Student: The target is an AraC family transcription regulator from Enterobacterales.

Target sequence: MSALTVAVIATAGFSPFHFSVPCIIFGQSMPQPDLFCVEICAEKSGVVLSDIGLSINVEHDLKLLETADIVIVPYWNHPEERPSQALLDALIGAWQRGAEVVGLCLGAYVLAYSGLLDQHRAATHWEFEQDFIERFPAVRLDSNSLYTSDERLINLSFV

Starting binder: SLLNVIRLLISGVMMMQALVKIGFGRLLERALKEGRKTGDWKEYRRRRKEILRNEAEYLEIGDPMMAVLRAAEAEEEERRRRQ

Predicted structure:
Amino acid sequence: MSALTVAVIATAGFSPFHFSVPCIIFGQSMPQPDLFCVEICAEKSGVVLSDIGLSINVEHDLKLLETADIVIVPYWNHPEERPSQALLDALIGAWQRGAEVVGLCLGAYVLAYSGLLDQHRAATHWEFEQDFIERFPAVRLDSNSLYTSDERLINLSFV
Amino acid sequence: SLLNVIRLLISGVMMMQALVKIGFGRLLERALKEGRKTGDWKEYRRRRKEILRNEAEYLEIGDPMMAVLRAAEAEEEERRRRQ
């Protein structure tokens, strides 16, 4: 069996803390090196600036999401801002193809903006639960869970 | 505060454990689908055993870390109640 592809999406203003965890977990810390393959992508290849002044140079664009087995949205720095339609369409297409789509912390906002979470169970950071409910009333937000999984739509909420 | 740092670290370990379970769960699901297609249930059981062994090996790192962090959390909560 070939390695599962884990796509980690870097967005403008990303959180290095939330971004790095899936990269480390599915990367060099894995006891067997051929189980997972981590690939980083952004809307456009090139430099993406983080929320602490660090930047990364990303080689892949959203085309990676056409084949990834697991798609991770680690963060979203502006909850009030709708992501580009290109990003949302790529997430929808990946989910429809059968990929697992994972939001970490405020990454839940991107999943919600895509419409994928409508009528599905989800979680987000506790400080943002009120805004999330008001903004996405069709989402079944579970304020009592740090982890939700509903039809390959997964949200991990933590500090 | 120290309590907030402890809780952030606990959340990080929980995220790590959840991501590991998501990834290995996907590997198990793929192995099962292949077993259904081929009917080679002997090979499926071999692959499942290997996948579960790798998952357990990885998760063993997190359990001691969580125990230490939960103990630190409880100690700091107790110290704050006394003040």

Tutor: All the structures and outcomes here are computed predictions, and none has been tested by experiment.

Student: Is I22T likely to be harmful to binding?

Tutor: Yes, likely harmful. Ile22, in the binder's first helix, rests against the target's Tyr147 and Ile154, while threonine reaches only Ile154. Threonine also brings a hydroxyl into this largely nonpolar patch, which may be the real cost. The starting binder remains the working design.

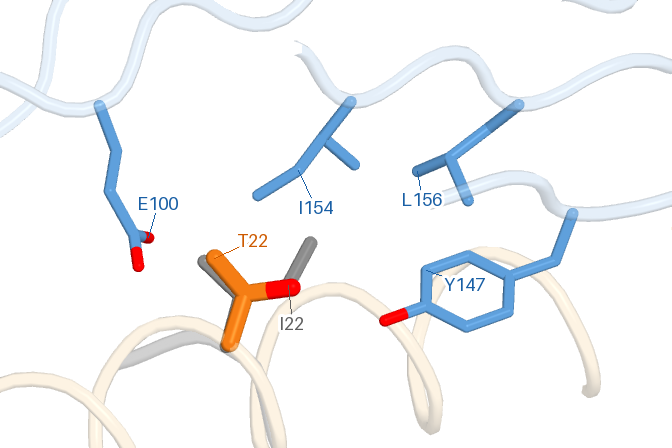
I22T near target Glu100, Tyr147, Ile154 and Leu156, with the old side chain gray, the new one orange and target residues blue. The close-ups each come from a single predicted structure, whose polar contacts are dashed; the description keeps to bonds found in a majority of the models.

Student: Would E34M strengthen the binder's grip on the target?

Tutor: No, predicted binding stays roughly where it was. Glutamate and methionine at this first-helix position both lie against the target's Met1, so the charge seems to matter little. The replacement is not kept.

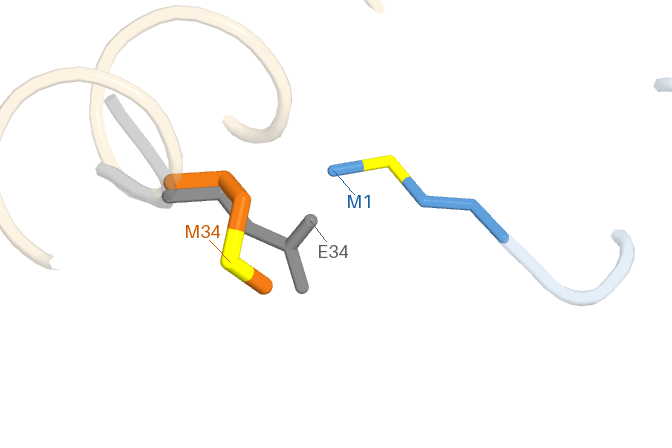
E34M beside target Met1.

Student: Does the S11D variant bind less well than the working design?

Tutor: No, it is predicted to bind about as well. Ser11, early in the first helix, touches the target's Phe158. Aspartate keeps that contact, reaches target Phe17 and forms a hydrogen bond with the backbone of target Val159. Perhaps the cost of pulling a charge away from water offsets those gains. Serine stays.

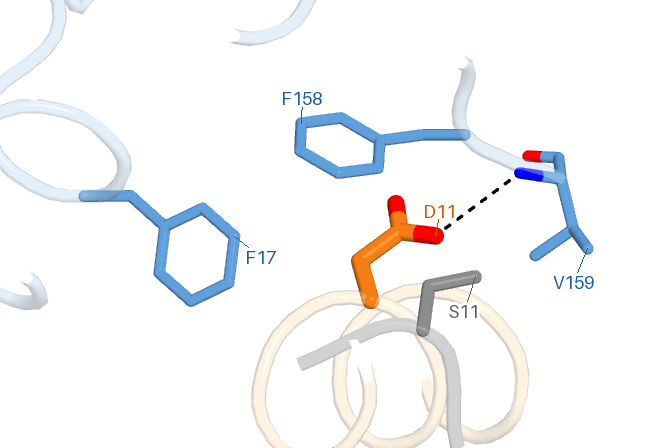
S11D with target Phe17, Phe158 and Val159.

Student: Would G23Y hurt how this binder sticks?

Tutor: Yes, it's predicted to hurt badly. The binder's Gly23 only grazes the target's Leu4, Phe26, Phe36 and Ile70, and with tyrosine there the complex has no reliable placement. The ring is probably too large for the space between helix and target, so it is dropped.

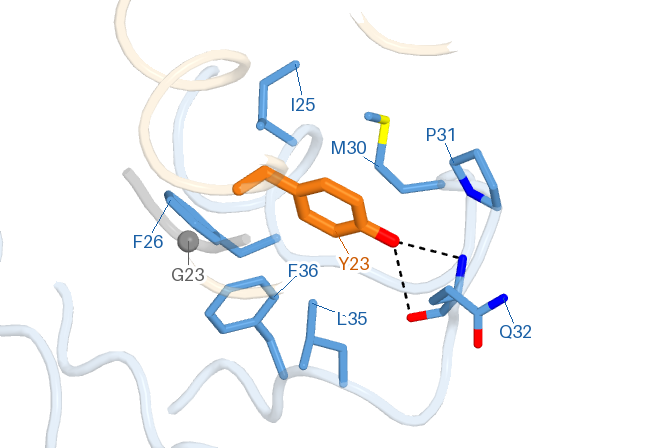
G23Y with target Ile25, Phe26, Met30, Leu35 and Phe36.

Student: Is I22V likely to be harmful?

Tutor: No, likely neutral, and the working design is unchanged. Like threonine, valine holds on to the target's Ile154 and loses Tyr147. The two are similar in shape, which suggests that threonine's polarity mattered more than its shorter reach.

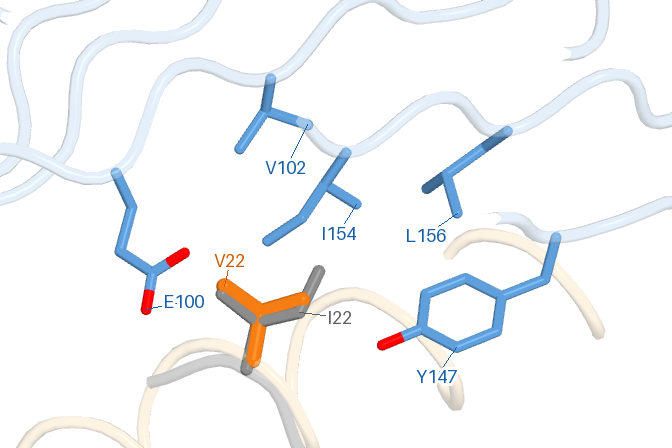
I22V among target Val102, Tyr147, Ile154 and Leu156.

Student: Would F24L strengthen the grip?

Tutor: No, it weakens the predicted grip. The binder's Phe24, in the first helix, spans the target's Met30, Leu35 and Phe36. Leucine retains only Phe36, and binder Tyr58 also stops packing against Met30. This broad hydrophobic patch seems to need the ring's larger surface, so phenylalanine stays.

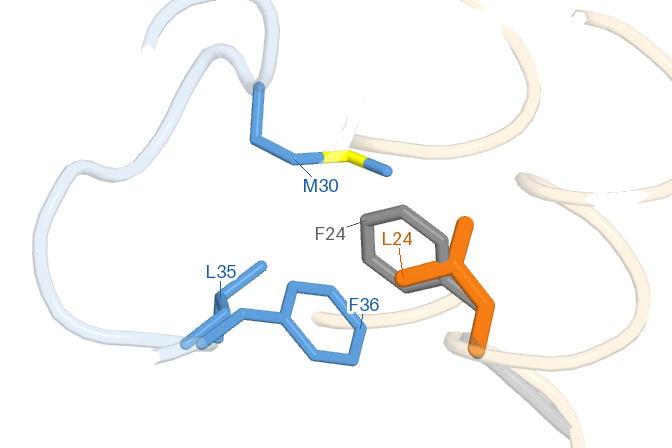
F24L against target Met30, Leu35 and Phe36.

Student: Does the A18E/R36K/L52K/E57L variant bind less well than the working design?

Tutor: No, it is predicted to bind better, and it becomes the working design. In the first helix, Ala18 touched the target's Tyr147 and Leu156, whereas the longer glutamate lies along Leu156 and Phe158. Binder positions 36 and 52 make no lasting target contact before or after. Position 57, in the second helix, goes from brushing target Pro31 to brushing Gln32.

Nearby, binder Met15 gains target His18, and binder Leu19 gains Val21 and Ile25, although binder Asn54 loses its hydrogen bond to Gln32. The first helix may be seated better, but no single replacement can take the credit.

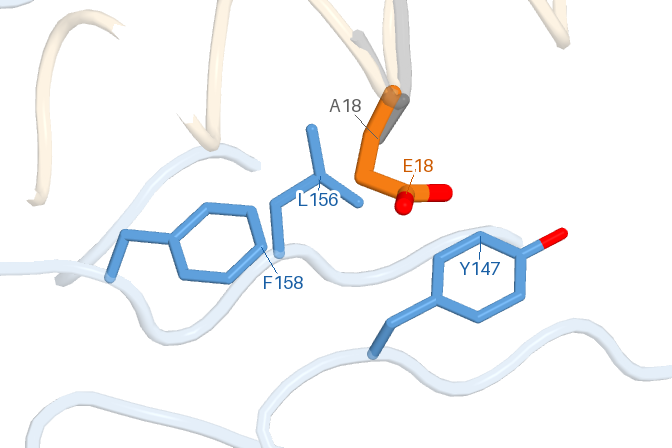
A18E with target Tyr147, Leu156 and Phe158.

Student: Would I61L hurt how it sticks?

Tutor: Yes, it's predicted to hurt. Ile61, in the binder's second helix, leans on the target's Met30, and leucine makes no lasting contact. The recent gains at binder Met15 and Leu19 disappear too. These side chains are the same size, so the position of the branch probably matters. Isoleucine stays.

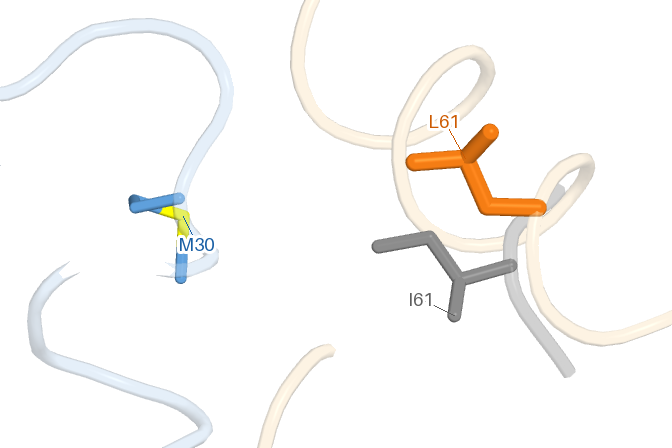
I61L next to target Met30.

Student: Is M14R likely to be harmful?

Tutor: No, likely neutral. Methionine and arginine both lie against the target's Phe158 from the first helix. Arginine's carbon chain can plausibly stand in for methionine while its charged tip stays in water. It is not carried forward.

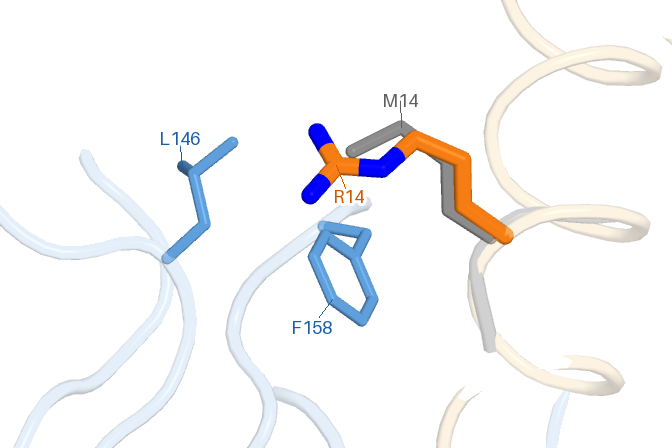
M14R near target Leu146 and Phe158.

Student: Would Y58F strengthen the grip?

Tutor: No, the grip is predicted to weaken. The binder's Tyr58, in the second helix, sits against the target loop of Met30, Pro31 and Gln32, with a hydrogen bond to the Gln32 backbone. Phenylalanine keeps Met30 and Pro31 and picks up target Ile25 and Ser29, but loses Gln32 and the bond. The hydroxyl probably helps fix the ring against this loop, so tyrosine is retained.

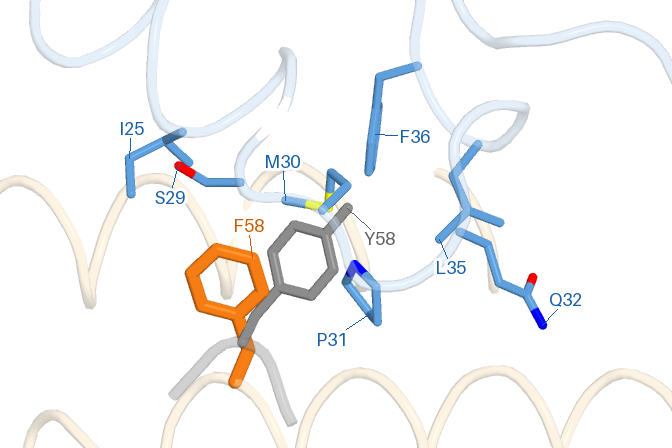
Y58F with target Ile25, Ser29, Met30, Pro31 and Gln32.

Student: Does the M14L variant bind less well than the working design?

Tutor: No, just as well in the prediction. Leucine touches the target's Phe158, as methionine and arginine do, so this position looks tolerant. Methionine stays.

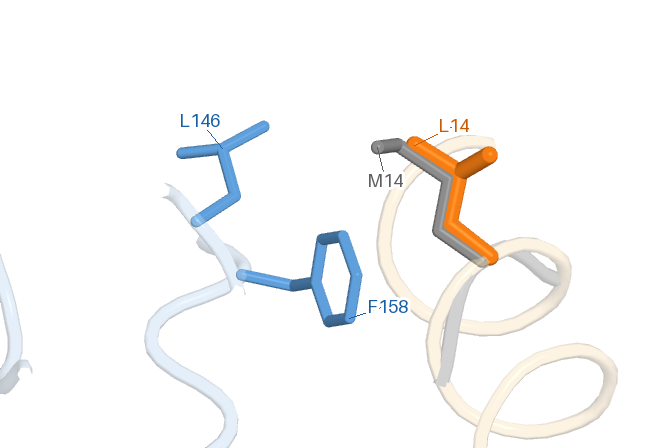
M14L near target Leu146 and Phe158.

Student: Would G12M hurt how it sticks?

Tutor: No, likely no real effect. Gly12, in the binder's first helix, hardly meets the target's Phe17 and Val21, and methionine settles against Phe17. However, binder Leu19 loses target Ile25, and binder Glu29 comes close to the similarly charged target Glu100. These changes may cancel out, and glycine remains.

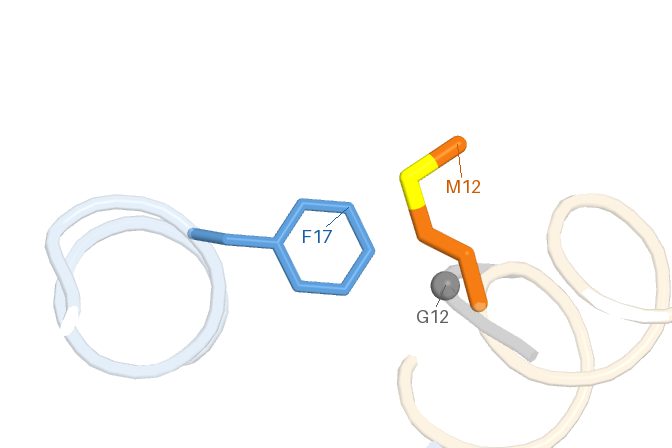
G12M beside target Phe17.

Student: Is G23A likely to be harmful?

Tutor: No, likely beneficial. Where glycine only skimmed the surface, alanine's methyl group presses against the target's Phe26 and Phe36. Binder Arg26 also gains a salt bridge with target Glu100. A methyl seems to fill a gap too small for tyrosine, and alanine generally steadies a helix better than glycine does. This variant is now the working design.

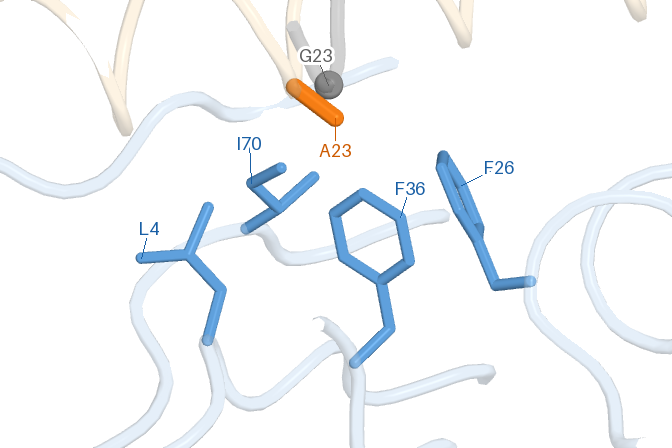
G23A among target Leu4, Phe26, Phe36 and Ile70.

Student: Would L27V strengthen the grip?

Tutor: No, it weakens the predicted grip sharply. Leu27, a helical turn beyond the binder's Ala23, touches the target's Leu4, Leu35 and Phe36. The shorter valine misses Leu35, and binder Arg47 loses target Met1. A new salt bridge from binder Arg30 to target Asp69 does not compensate. Valine probably underfills the site and suits a helix less well, so leucine stays.

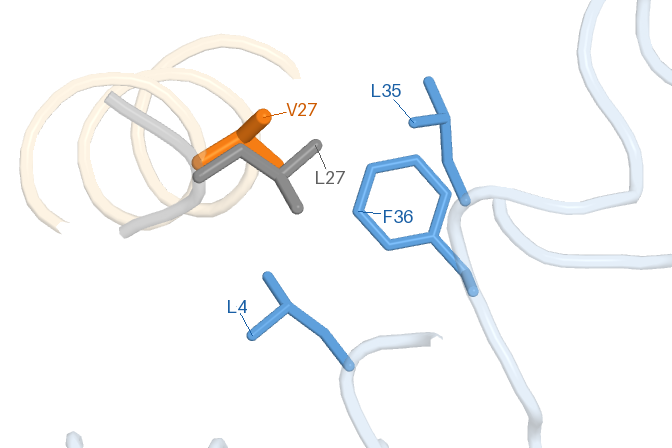
L27V with target Leu4, Leu35 and Phe36.

Student: Does the E18M/L19F/E34Q/R47T variant bind less well than the working design?

Tutor: Yes, far less well by the prediction, and none of it is kept. The binder's Leu19 sits among the target's Pro22, Ile25, Phe26, Ile72 and Leu156. Phenylalanine loses Leu156 and adds Val21, Val102 and Leu104, while neighboring binder Met15 loses Leu104 and Phe158. Methionine at binder position 18 keeps target Tyr147 and Leu156 but gives up Phe158. Binder positions 34 and 47 both lose touch with target Met1.

The larger ring may displace the helix in spite of its new contacts, but these replacements come together, so the cause is uncertain.

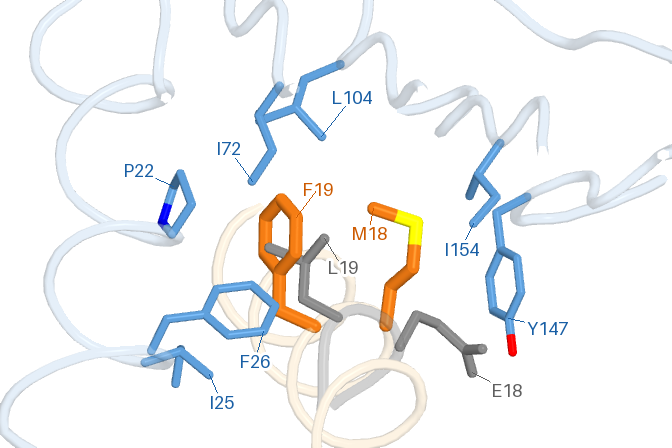
L19F and E18M with target Pro22, Ile25, Phe26, Ile72, Leu104 and Tyr147.

Student: Would M15Y/A23I/R26T/R30W hurt how it sticks?

Tutor: Yes, it's predicted to hurt severely, with no dependable bound arrangement, and it is set aside. Each replacement alters a first-helix contact. Met15 was nestled among the target's His18, Val21, Leu104, Leu156 and Phe158, and Ala23 fitted against Phe26 and Phe36. Arg26 formed salt bridges with target Asp69 and Glu100 and a hydrogen bond to the Gly98 backbone, while Arg30 bonded to the backbone of target Ser2. Crowding at positions 15 and 23 and the loss of the arginines are plausible causes that this variant cannot separate.

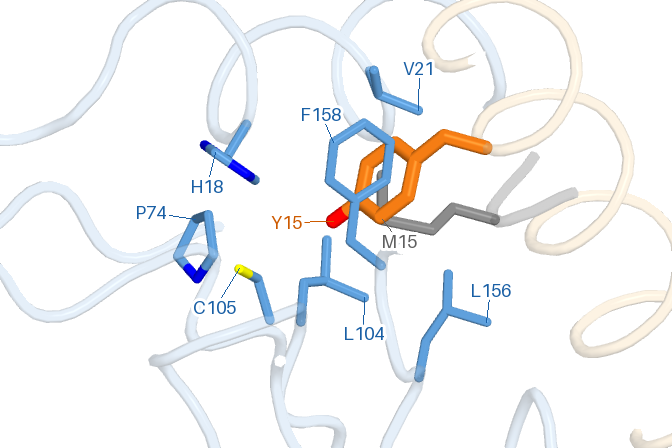
M15Y among target His18, Val21, Leu104, Leu156 and Phe158.

Student: Is F24L likely to be harmful in the current working design?

Tutor: Yes, likely very harmful. Here the binder's Phe24 rests on the target's Leu35 and Phe36, and leucine leaves the complex without a trustworthy placement. That again suggests a need for the ring, although the contacts don't explain why the penalty is larger this time. Phenylalanine stays.

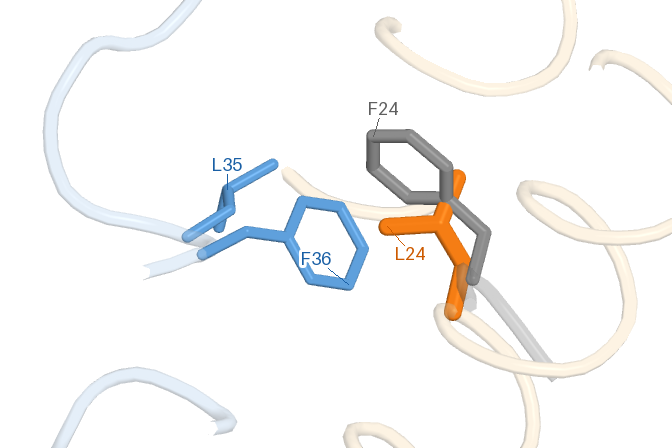
F24L beside target Leu35 and Phe36.

Student: Would G62L strengthen the grip?

Tutor: Yes, it strengthens predicted binding. Gly62, in the binder's second helix, has no lasting target contact, whereas leucine reaches the target's Ile25. Binder Leu19 and Val20 already touch that residue, so leucine probably extends a hydrophobic cluster, and it may also stabilize the helix. The replacement is kept.

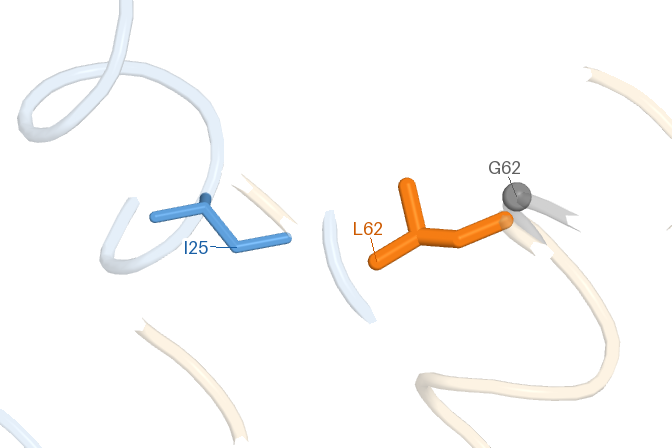
G62L next to target Ile25.

Student: Which design is best overall?

Tutor: The one carrying A18E/G23A/R36K/L52K/E57L/G62L. It is predicted to bind far better than the starting binder, with a confidently modelled interface.

Final sequence: SLLNVIRLLISGVMMMQELVKIAFGRLLERALKEGKKTGDWKEYRRRRKEIKRNEALYLEILDPMMAVLRAAEAEEEERRRRQ

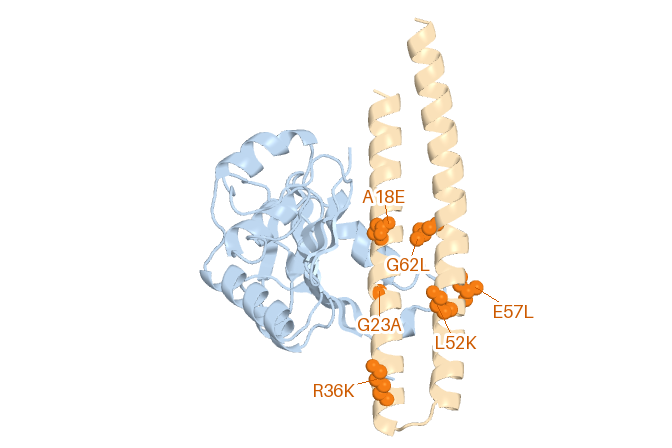
The final complex, with the target pale blue, the binder pale orange and side chains that differ from the start as orange spheres.

Student: What does this target want from a binder?

Tutor: The predictions favor closely fitted hydrophobic side chains along the first helix. Binder Met15 and Leu19 cover the surface around target Val21 and Leu156, though neither was tested alone. Position 22 prefers nonpolar isoleucine or valine. Around target Phe36, the binder does best with a small alanine at 23, an aromatic ring at 24 and leucine's reach at 27. Binder Arg26 complements target Asp69 and Glu100, though its contribution was not isolated either.

In the second helix, they favor Tyr58 with its hydrogen bond, Ile61 against target Met30 and Leu62 against target Ile25. Binder positions 11, 12, 14 and 34 tolerate the replacements tried. The things to avoid are a bulky residue at 23, a hydroxyl at 22, smaller side chains at 24 or 27, and losing the hydroxyl at 58 or the branching pattern at 61. Extra contacts alone do not ensure better predicted binding.